# Nanobody variants against a bacterial nuclear transport factor 2 family protein

The starting design was a 122-residue nanobody that sat against helices and adjoining loops of its target, a bacterial nuclear transport factor 2 family protein. All structures and outcomes here were computed predictions, untested by experiment.

Target sequence: MASAVDLWHQCVENASLNPEMMTEDVVFHSPYVYTPIKGKINVSRYLEAAGMVFLNSNFRYIEEIIGDKQACLVFEVTINDLYVNGVDYLIWNDQQKLTEIRVFIRPFEALNEIKKFMVKYL

Starting nanobody: EVQLVESGGGLVQPGGSLRLSCAASGFTVRNIAEAWYRQAPGKGRELVAGILISGTTLYADSVKGRFTISRDNAKNTLYLQMNSLRPEDTAVYYCAAYTPDGSPPPTLPGYWGQGTLVTVSS

In silico complex, binder last:
């Protein structure tokens, strides 16, 4: 059984979402709004939008802290001359399916601009 | 004016098949995420299957392997092929479309059809 982190890396590397890597009731906490996004279709739509924003970029993970059922994957990317630094915080179950995703982004100006780009693909 | 019109519902025996269609007008299906939802008597509306802008499909666990969502962009039509039907699949099935730019909030479809009844009678 492939690990959740390996499946996540494959999706990022291939710029291709695999919704079956998530549970039906997965929860996503965006860096832009307070209200969590619930359910596989809504979370998939958000992840697909993020993929479109970062498409053909220099996106890379620079540090990874991997635990038993959770991981923090620290990334960097430059979008339209804006430096973006963030964390993909992943939580999975015994079947290696994601149950919760949280994304944190710095600095503030990058967060603002990425939010605007996300809206275009939602 | 945006409209979604479902067809293809009816009475079917357990183990049978039905194909639902959703004709869309007032927008192009290739540019938005679409889904089939269903509502059984006395229950809330639940996701059955979705298709993302990219064409990536996803399914509720309860229908995976039995139902197939597809889209014909030339006909502006969404389909749900339902095989191996069970009495618990009895519900009103709704075609739904998400708003293109995330306005209103992207967690709920902005457009719904009137529904088509599927009855699986033992």
């Amino acid at each position: 059984m492939a690990s959740a982190v390996d499946l996540w890396h494959q999706c990022v590397e291939n710029a291709s979402l695999n919704p079956e890597m998530m549970t039906e009731d997965v929860v996503f906490h965006s860096p832009y709004v307070y209200t969590p996004i619930k359910g596989k279709i809504n979370v998939s739509r958000y992840l697909e939008a993020a993929g479109m924003v970062f498409l053909n970029s220099n996106f890379r993970y620079i540090e990874e802290i991997i635990g038993d059922k959770q991981a923090c994957l620290v990334f960097e990317v430059t979008i339209n001359d804006l430096y973006v630094n963030g964390v993909d915080y992943l939580i999975w179950n015994d079947q290696q399916k994601l149950t919760e995703i949280r994304v944190f982004i710095r600095p503030f100006e990058a967060l603002n601009e990425i939010k605007k780009f996300m809206v275009k693909y939602l | 004016e945006v409209q979604l019109v479902e067809s293809g519902g009816g009475l079917v025996q357990p183990g049978g098949s039905l194909r639902l269609s959703c004709a869309a007008s007032g927008f192009t299906v290739r540019n938005i995420a679409e889904a089939w939802y269903r509502q059984a008597p006395g229950k809330g509306r639940e996701l059955v299957a979705g298709i993302l802008i990219s064409g990536t499909t996803l399914y509720a666990d309860s229908v995976k392997g039995r139902f197939t969502i597809s889209r014909d962009n030339a006909k502006n039509t969404l389909y749900l092929q339902m095989n191996s039907l069970r009495p618990e699949d009895t519900a009103v099935y709704y075609c739904a479309a998400y708003t293109p730019d995330g306005s209103p909030p992207p967690t709920l479809p902005g457009y719904w059809g009137q529904g088509t009844l599927v009855t699986v009678s033992s």

Numbering is sequential along each chain. The binder's CDR2 loop lay across target Pro19, Lys40, Ile41, Ser44 and Glu48, while CDR3 met Ile37, Ile41, Asn42, Arg45 and Tyr46. In the binder's framework, Lys64 formed a salt bridge with target Glu20.

## Candidate 1

Glu34→Lys, Pro100→Met and Gly102→Ile were made in the binder. Glu34 in CDR1 had grazed target Ile41. In CDR3, Pro100 had grazed target Val119 and Leu122, and Gly102 had lacked stable contacts. Predicted affinity fell sharply, and no reliable pose emerged. Such slight original contacts did not explain the loss.

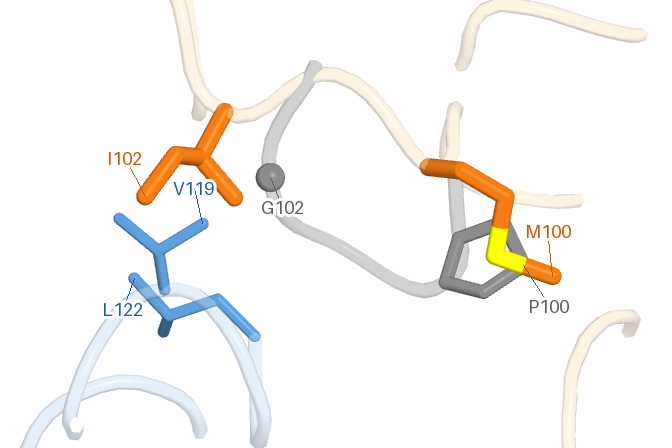
Pro100→Met and Gly102→Ile laid onto the baseline pose, with old side chains gray, new ones orange, and target Val119 and Leu122 blue. In every panel, a dashed line is a polar contact in that particular model; the text goes by what most predictions agree on, which may be fewer bonds.

## Candidate 2

This candidate combined Ile32→Lys, Ile53→Arg and Thr107→Asn, one in each CDR. Ile32 had made no lasting contact, Ile53 had formed a backbone hydrogen bond with target Glu48, and Thr107 had formed one with target Asn42 while resting on Ile37. The result was a better predicted binder and became the baseline.

Arg53 lay against target Tyr121 and hydrogen-bonded to the backbone of Tyr121 and Leu122. Asn107 kept threonine's contacts and added bonds to the backbone of target Pro36 and Lys38. Lys32 remained unengaged, and binder Pro106 lost its contacts with target Arg45 and Tyr46. The new hydrogen bonds probably helped, although no replacement was isolated.

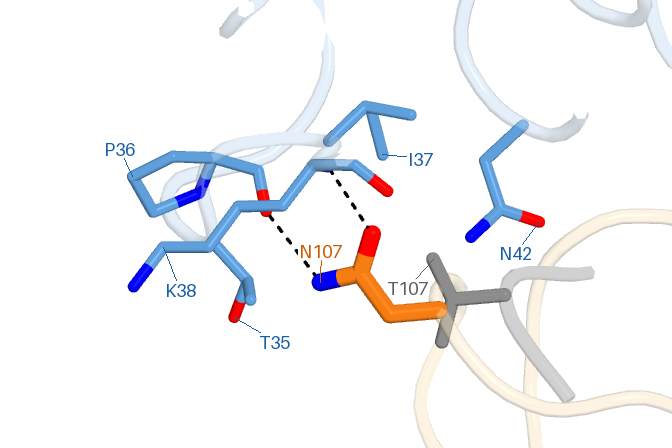
Thr107→Asn beside target Pro36, Ile37, Lys38 and Asn42.

## Candidate 3

Tyr98→Met and Asn107→Trp altered CDR3, where Tyr98 had leaned on target Ile41 and Arg45 and Asn107 had held the target's Pro36–Lys38 loop. The pair was predicted to weaken binding severely, leaving the pose uncertain. Losing the aromatic ring at 98, or crowding the loop with tryptophan, could have been responsible.

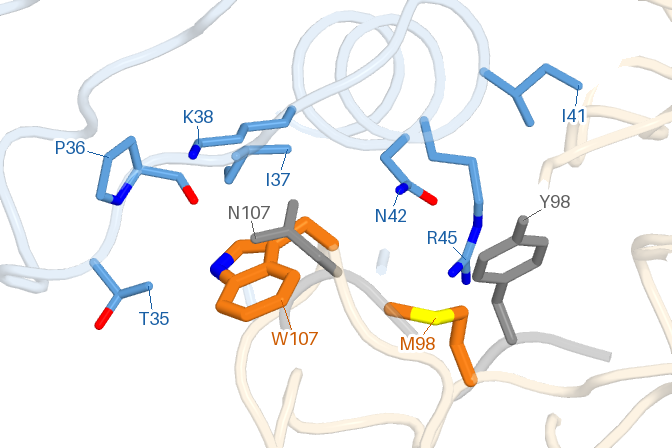
Asn107→Trp and Tyr98→Met with target Ile37, Ile41, Asn42 and Arg45.

## Candidate 4

Ser54→Arg, Tyr98→Ile and Asp101→Tyr came together. Ser54 in CDR2 had hydrogen-bonded to target Glu48, Tyr98 had covered target Ile41 and Arg45, and Asp101 in CDR3 had lacked a steady partner. This was a far poorer predicted binder and could not be placed reliably. Arginine complements glutamate in charge but may have been too long for serine's site, and isoleucine lacks tyrosine's flat face.

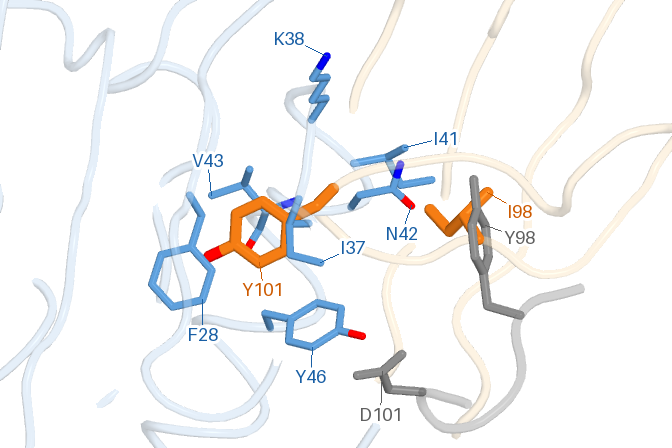
Asp101→Tyr and Tyr98→Ile laid onto the baseline pose, near target Ile37, Ile41, Asn42 and Tyr46.

## Candidate 5

The replacements were Arg53→Lys, Ser54→Thr and Asp101→Gly. Arg53 had bonded to target Tyr121 and Leu122, Ser54 to target Glu48, and Asp101 to no target residue. Predicted affinity dropped steeply, with no dependable pose. Even conservative changes may have upset hydrogen-bond geometry in CDR2, or glycine may have loosened CDR3.

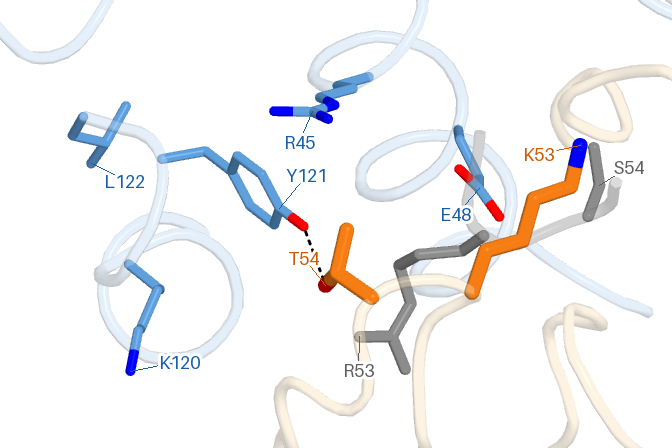
Arg53→Lys and Ser54→Thr with target Arg45, Glu48, Tyr121 and Leu122.

## Candidate 6

Arg53→Trp changed the partner of target Tyr121 and Leu122, Tyr98→Gln changed the ring over target Ile41 and Arg45, and Asp101→Phe changed an unengaged residue. The modelled interface deteriorated greatly, and new contacts could not be assigned. Removing arginine's hydrogen bonds and tyrosine's packing together was a plausible cause.

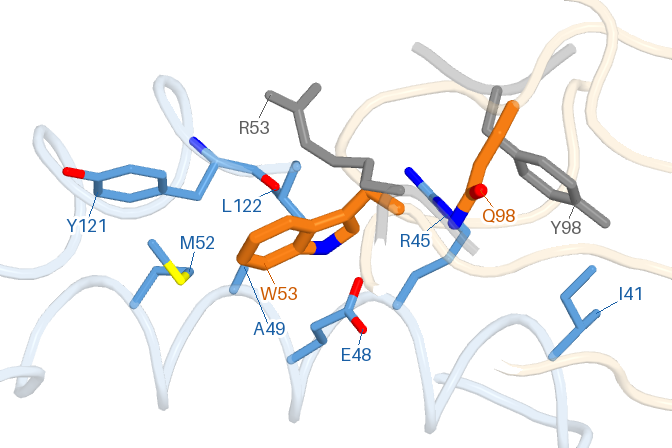
Arg53→Trp and Tyr98→Gln laid onto the baseline pose, with target Ile41, Arg45, Glu48, Met52 and Tyr121.

## Candidate 7

Asp101→Ile accompanied Asn107→Val. Of the original pair, only Asn107 had steadily touched the target, at Pro36–Lys38 and Asn42. These changes were predicted to impair binding heavily, and the pose was unresolved. Valine's side chain cannot hydrogen-bond to the loop backbone, which may account for part of the loss.

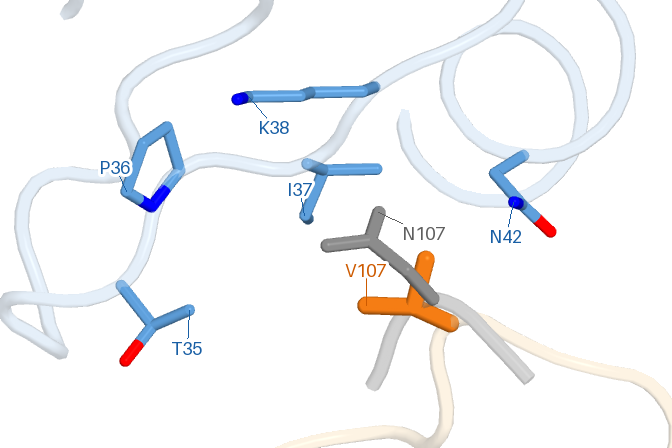
Asn107→Val beside target Pro36, Ile37, Lys38 and Asn42.

## Candidate 8

Arg53→Leu was paired with Pro106→Ile. Arg53 had engaged target Tyr121 and Leu122, while Pro106 had rested on target Thr35 and Ile37. A much poorer predicted binder resulted, without a trustworthy pose. Leucine could not supply arginine's side-chain bonds, and removing proline may have relaxed a useful CDR3 shape.

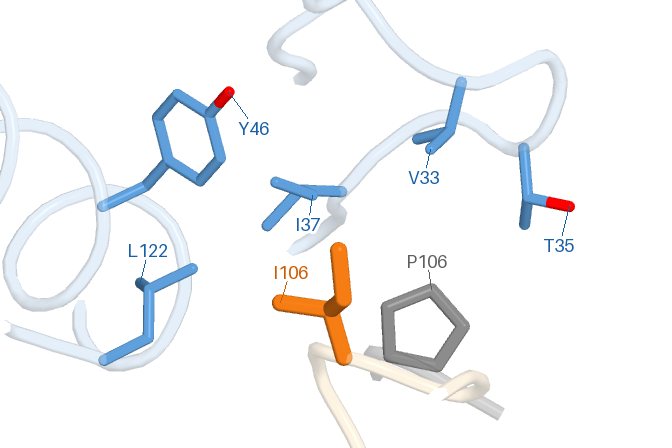
Pro106→Ile among target Val33, Thr35, Ile37 and Tyr46.

## Candidate 9

This candidate carried Glu34→Asp, Leu58→Asn and Pro100→Gly. Leu58 in CDR2 had nestled against target Pro19 and Ile41, whereas the other two had only brushed the target. Predicted affinity fell far below the baseline.

Asn58 kept those neighbours and hydrogen-bonded to target Ser44 and the Lys40 backbone, while Asp34 and Gly100 stayed marginal. Binder Tyr98 and Asn107 lost their packing against target Ile41 and Lys38, respectively. The added bonds may not have repaid poorer hydrophobic cover or a more flexible CDR3.

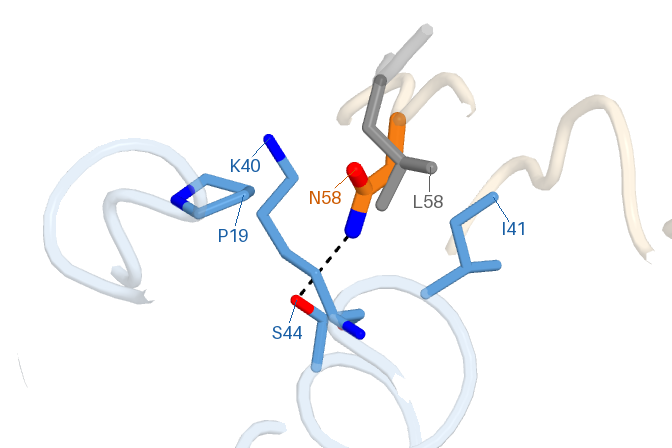
Leu58→Asn with target Pro19, Lys40, Ile41 and Ser44.

## Candidate 10

Asp101→Ser, Pro106→Asn and Asn107→Asp all lay in CDR3. Asp101 had been unengaged, Pro106 had touched target Thr35 and Ile37, and Asn107 had held target Pro36–Lys38 and Asn42. Predicted affinity was essentially unchanged, and the baseline was retained.

Asn106 and Asp107 each made only a backbone hydrogen bond with target Asn42, and binder Lys64 came near the like-charged target Lys97. Small polar residues seemed tolerable here, though opposing effects may have cancelled.

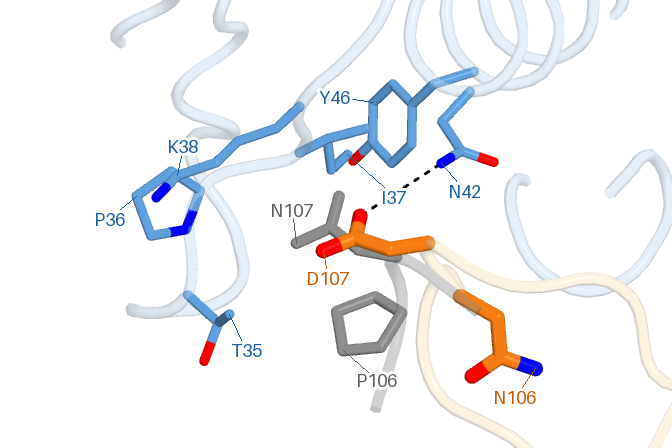
Asn107→Asp and Pro106→Asn with target Thr35, Ile37, Lys38 and Asn42.

## Candidate 11

In CDR2, Ser54→Tyr replaced a hydrogen-bond partner of target Glu48, and Leu58→Trp replaced the side chain against target Pro19 and Ile41. Binding was predicted to weaken greatly, and no credible pose was obtained. The large rings probably did not fit this closely apposed surface.

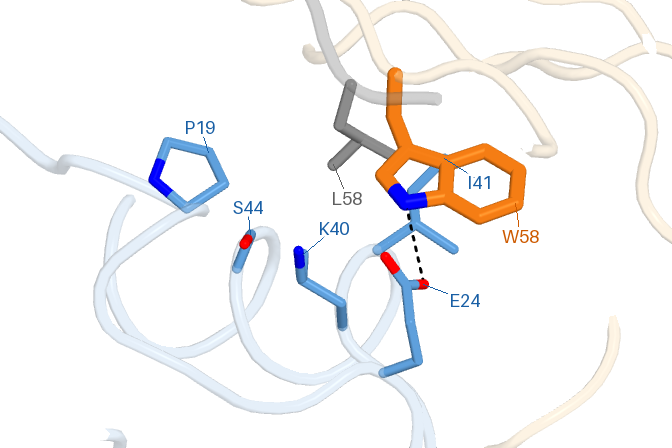
Leu58→Trp beside target Pro19, Lys40, Ile41 and Ser44.

## Candidate 12

Gly50→Pro was combined with Asp101→Gly. Gly50 in CDR2 had lightly touched target Ile41, and Asp101 had made no persistent contact. The modelled interface deteriorated severely, leaving the placement unclear. Contacts offered little explanation, but either replacement could have disturbed the binder's backbone.

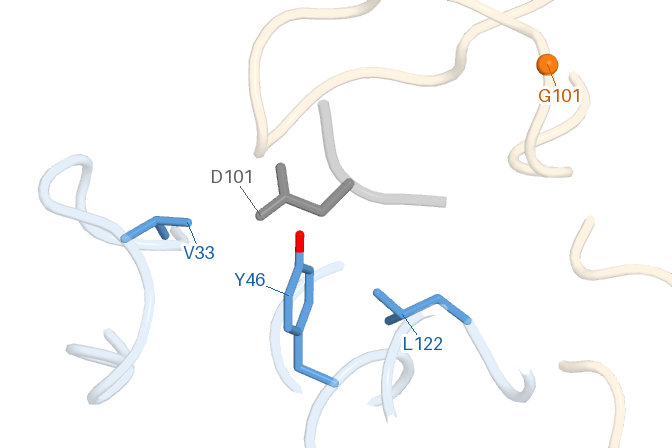
Asp101→Gly laid onto the baseline pose, with target Val33, Tyr46 and Leu122.

## Candidate 13

Arg53→Ile restored the starting residue where arginine had engaged target Tyr121 and Leu122, and Asn107→Tyr changed the partner of target Pro36–Lys38. The candidate was a far poorer predicted binder with no settled pose. Because Ile53 had been compatible with the starting interface, the bulky tyrosine was the likelier cause.

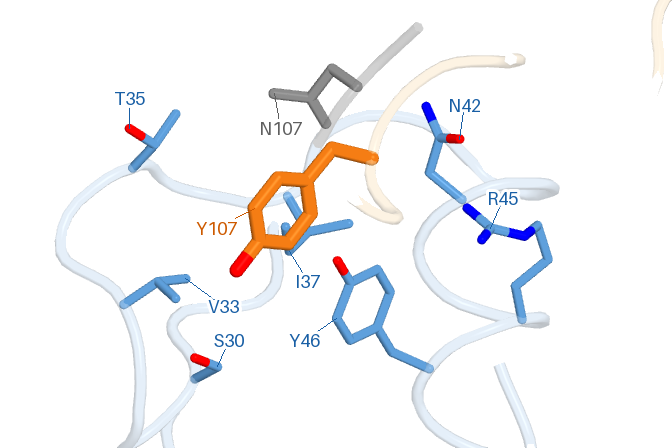
Asn107→Tyr laid onto the baseline pose, among target Thr35, Ile37, Asn42, Arg45 and Tyr46.

## Candidate 14

Gly50→Val and Asn107→Ile replaced a residue skimming target Ile41 and one bonded to target Pro36, Lys38 and Asn42. Predicted affinity declined sharply, and the binder's position was uncertain. Position 50 may have lacked room for a side chain, and isoleucine removed polar groups that seemed useful at 107.

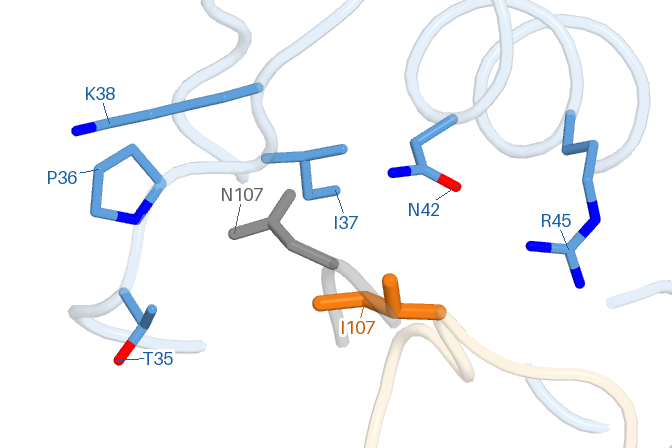
Asn107→Ile beside target Pro36, Ile37, Lys38 and Asn42.

## Candidate 15

Asp101→Ser and Pro105→Asp changed two CDR3 residues that had lacked steady target contacts. Together they were predicted to improve binding, and the candidate became the baseline. Neither new residue engaged the target, and binder Asn107 lost its packing against target Lys38, so contacts did not explain the gain. An effect on loop shape or charge placement was possible.

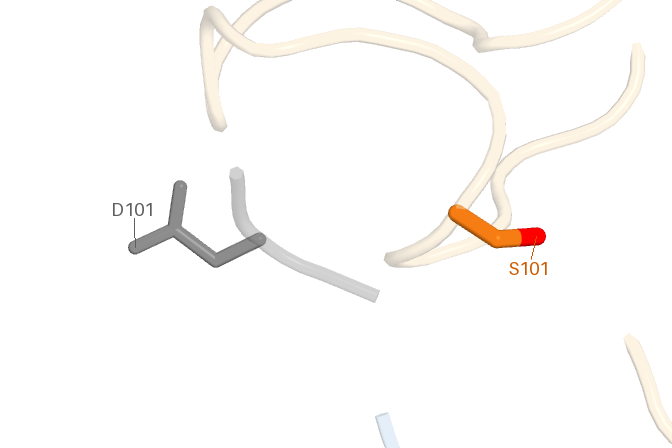
Asp101→Ser with the earlier binder laid onto the new pose and no target residue near enough to draw.

## Candidate 16

Glu34→Met, Arg53→Met and Tyr98→Trp were introduced together. In the current baseline, Glu34 had grazed target Ile41, Arg53 had simply rested on target Tyr121, and Tyr98 had covered target Ile41 and Arg45. Predicted affinity rose, and all three were kept.

Met53 lay against target Glu48, Met52 and Tyr121 and formed a backbone hydrogen bond with Glu48. Trp98 preserved the ring's packing and added a hydrogen bond to target Asn42, while Met34 remained peripheral. Flexible nonpolar packing at 53 and a hydrogen-bonding ring at 98 plausibly helped, but their contributions could not be separated.

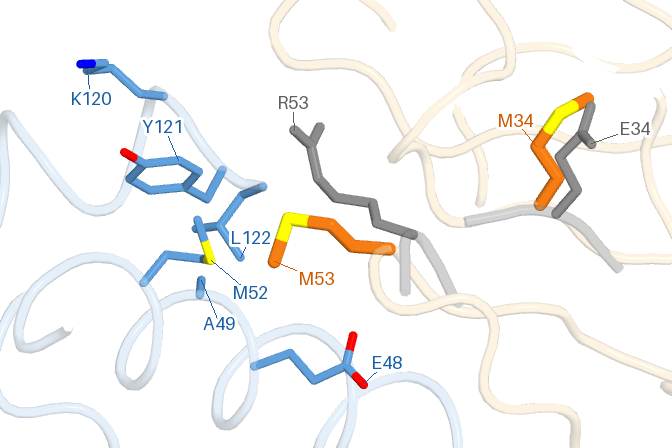
Arg53→Met and Glu34→Met with target Glu48, Met52, Tyr121 and Leu122.

## The best design and what the predictions favored

Candidate 16 was the best overall, a far better predicted binder than the start, with a confidently modelled interface. It carried Lys32, Met34, Met53, Trp98, Ser101, Asp105 and Asn107.

Final nanobody: EVQLVESGGGLVQPGGSLRLSCAASGFTVRNKAMAWYRQAPGKGRELVAGILMSGTTLYADSVKGRFTISRDNAKNTLYLQMNSLRPEDTAVYYCAAWTPSGSPDPNLPGYWGQGTLVTVSS

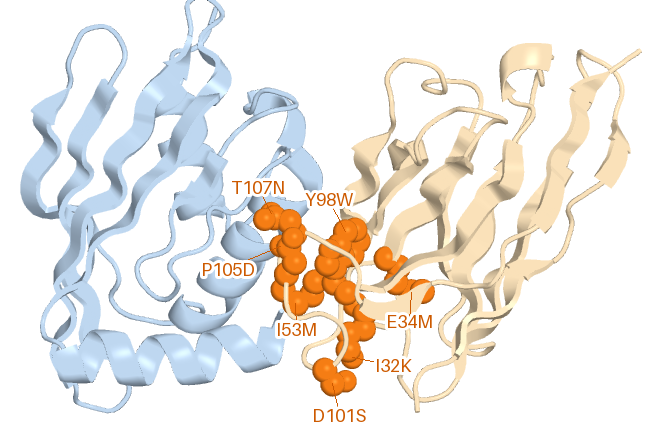
The final complex, with the target pale blue, the binder pale orange, and side chains differing from the start as orange spheres.

The predictions favored nonpolar cover along the target helix bearing Ile41, Arg45 and Glu48. Binder Leu47, Leu58 and Trp98 met target Ile41, binder Ala33 and Trp98 met Arg45, and binder Leu52 and Met53 met Glu48. Polar anchors completed the interface: binder Ser54 to target Glu48, Lys64 to target Glu20, and Asn107 to the target's loop backbone.

The preferred binder side chains were aromatic at 98, small and polar at 107, long and flexible at 53 (methionine or arginine, though a lysine variant fared badly), serine at 54, leucine at 58 and glycine at 50. Because replacements always came in groups, individual penalties remained inferences. With that caution, the predictions argued against hydrophobic or bulky residues at 107, loss of the ring at 98, larger residues at 50 or 54, and a polar or oversized residue at 58.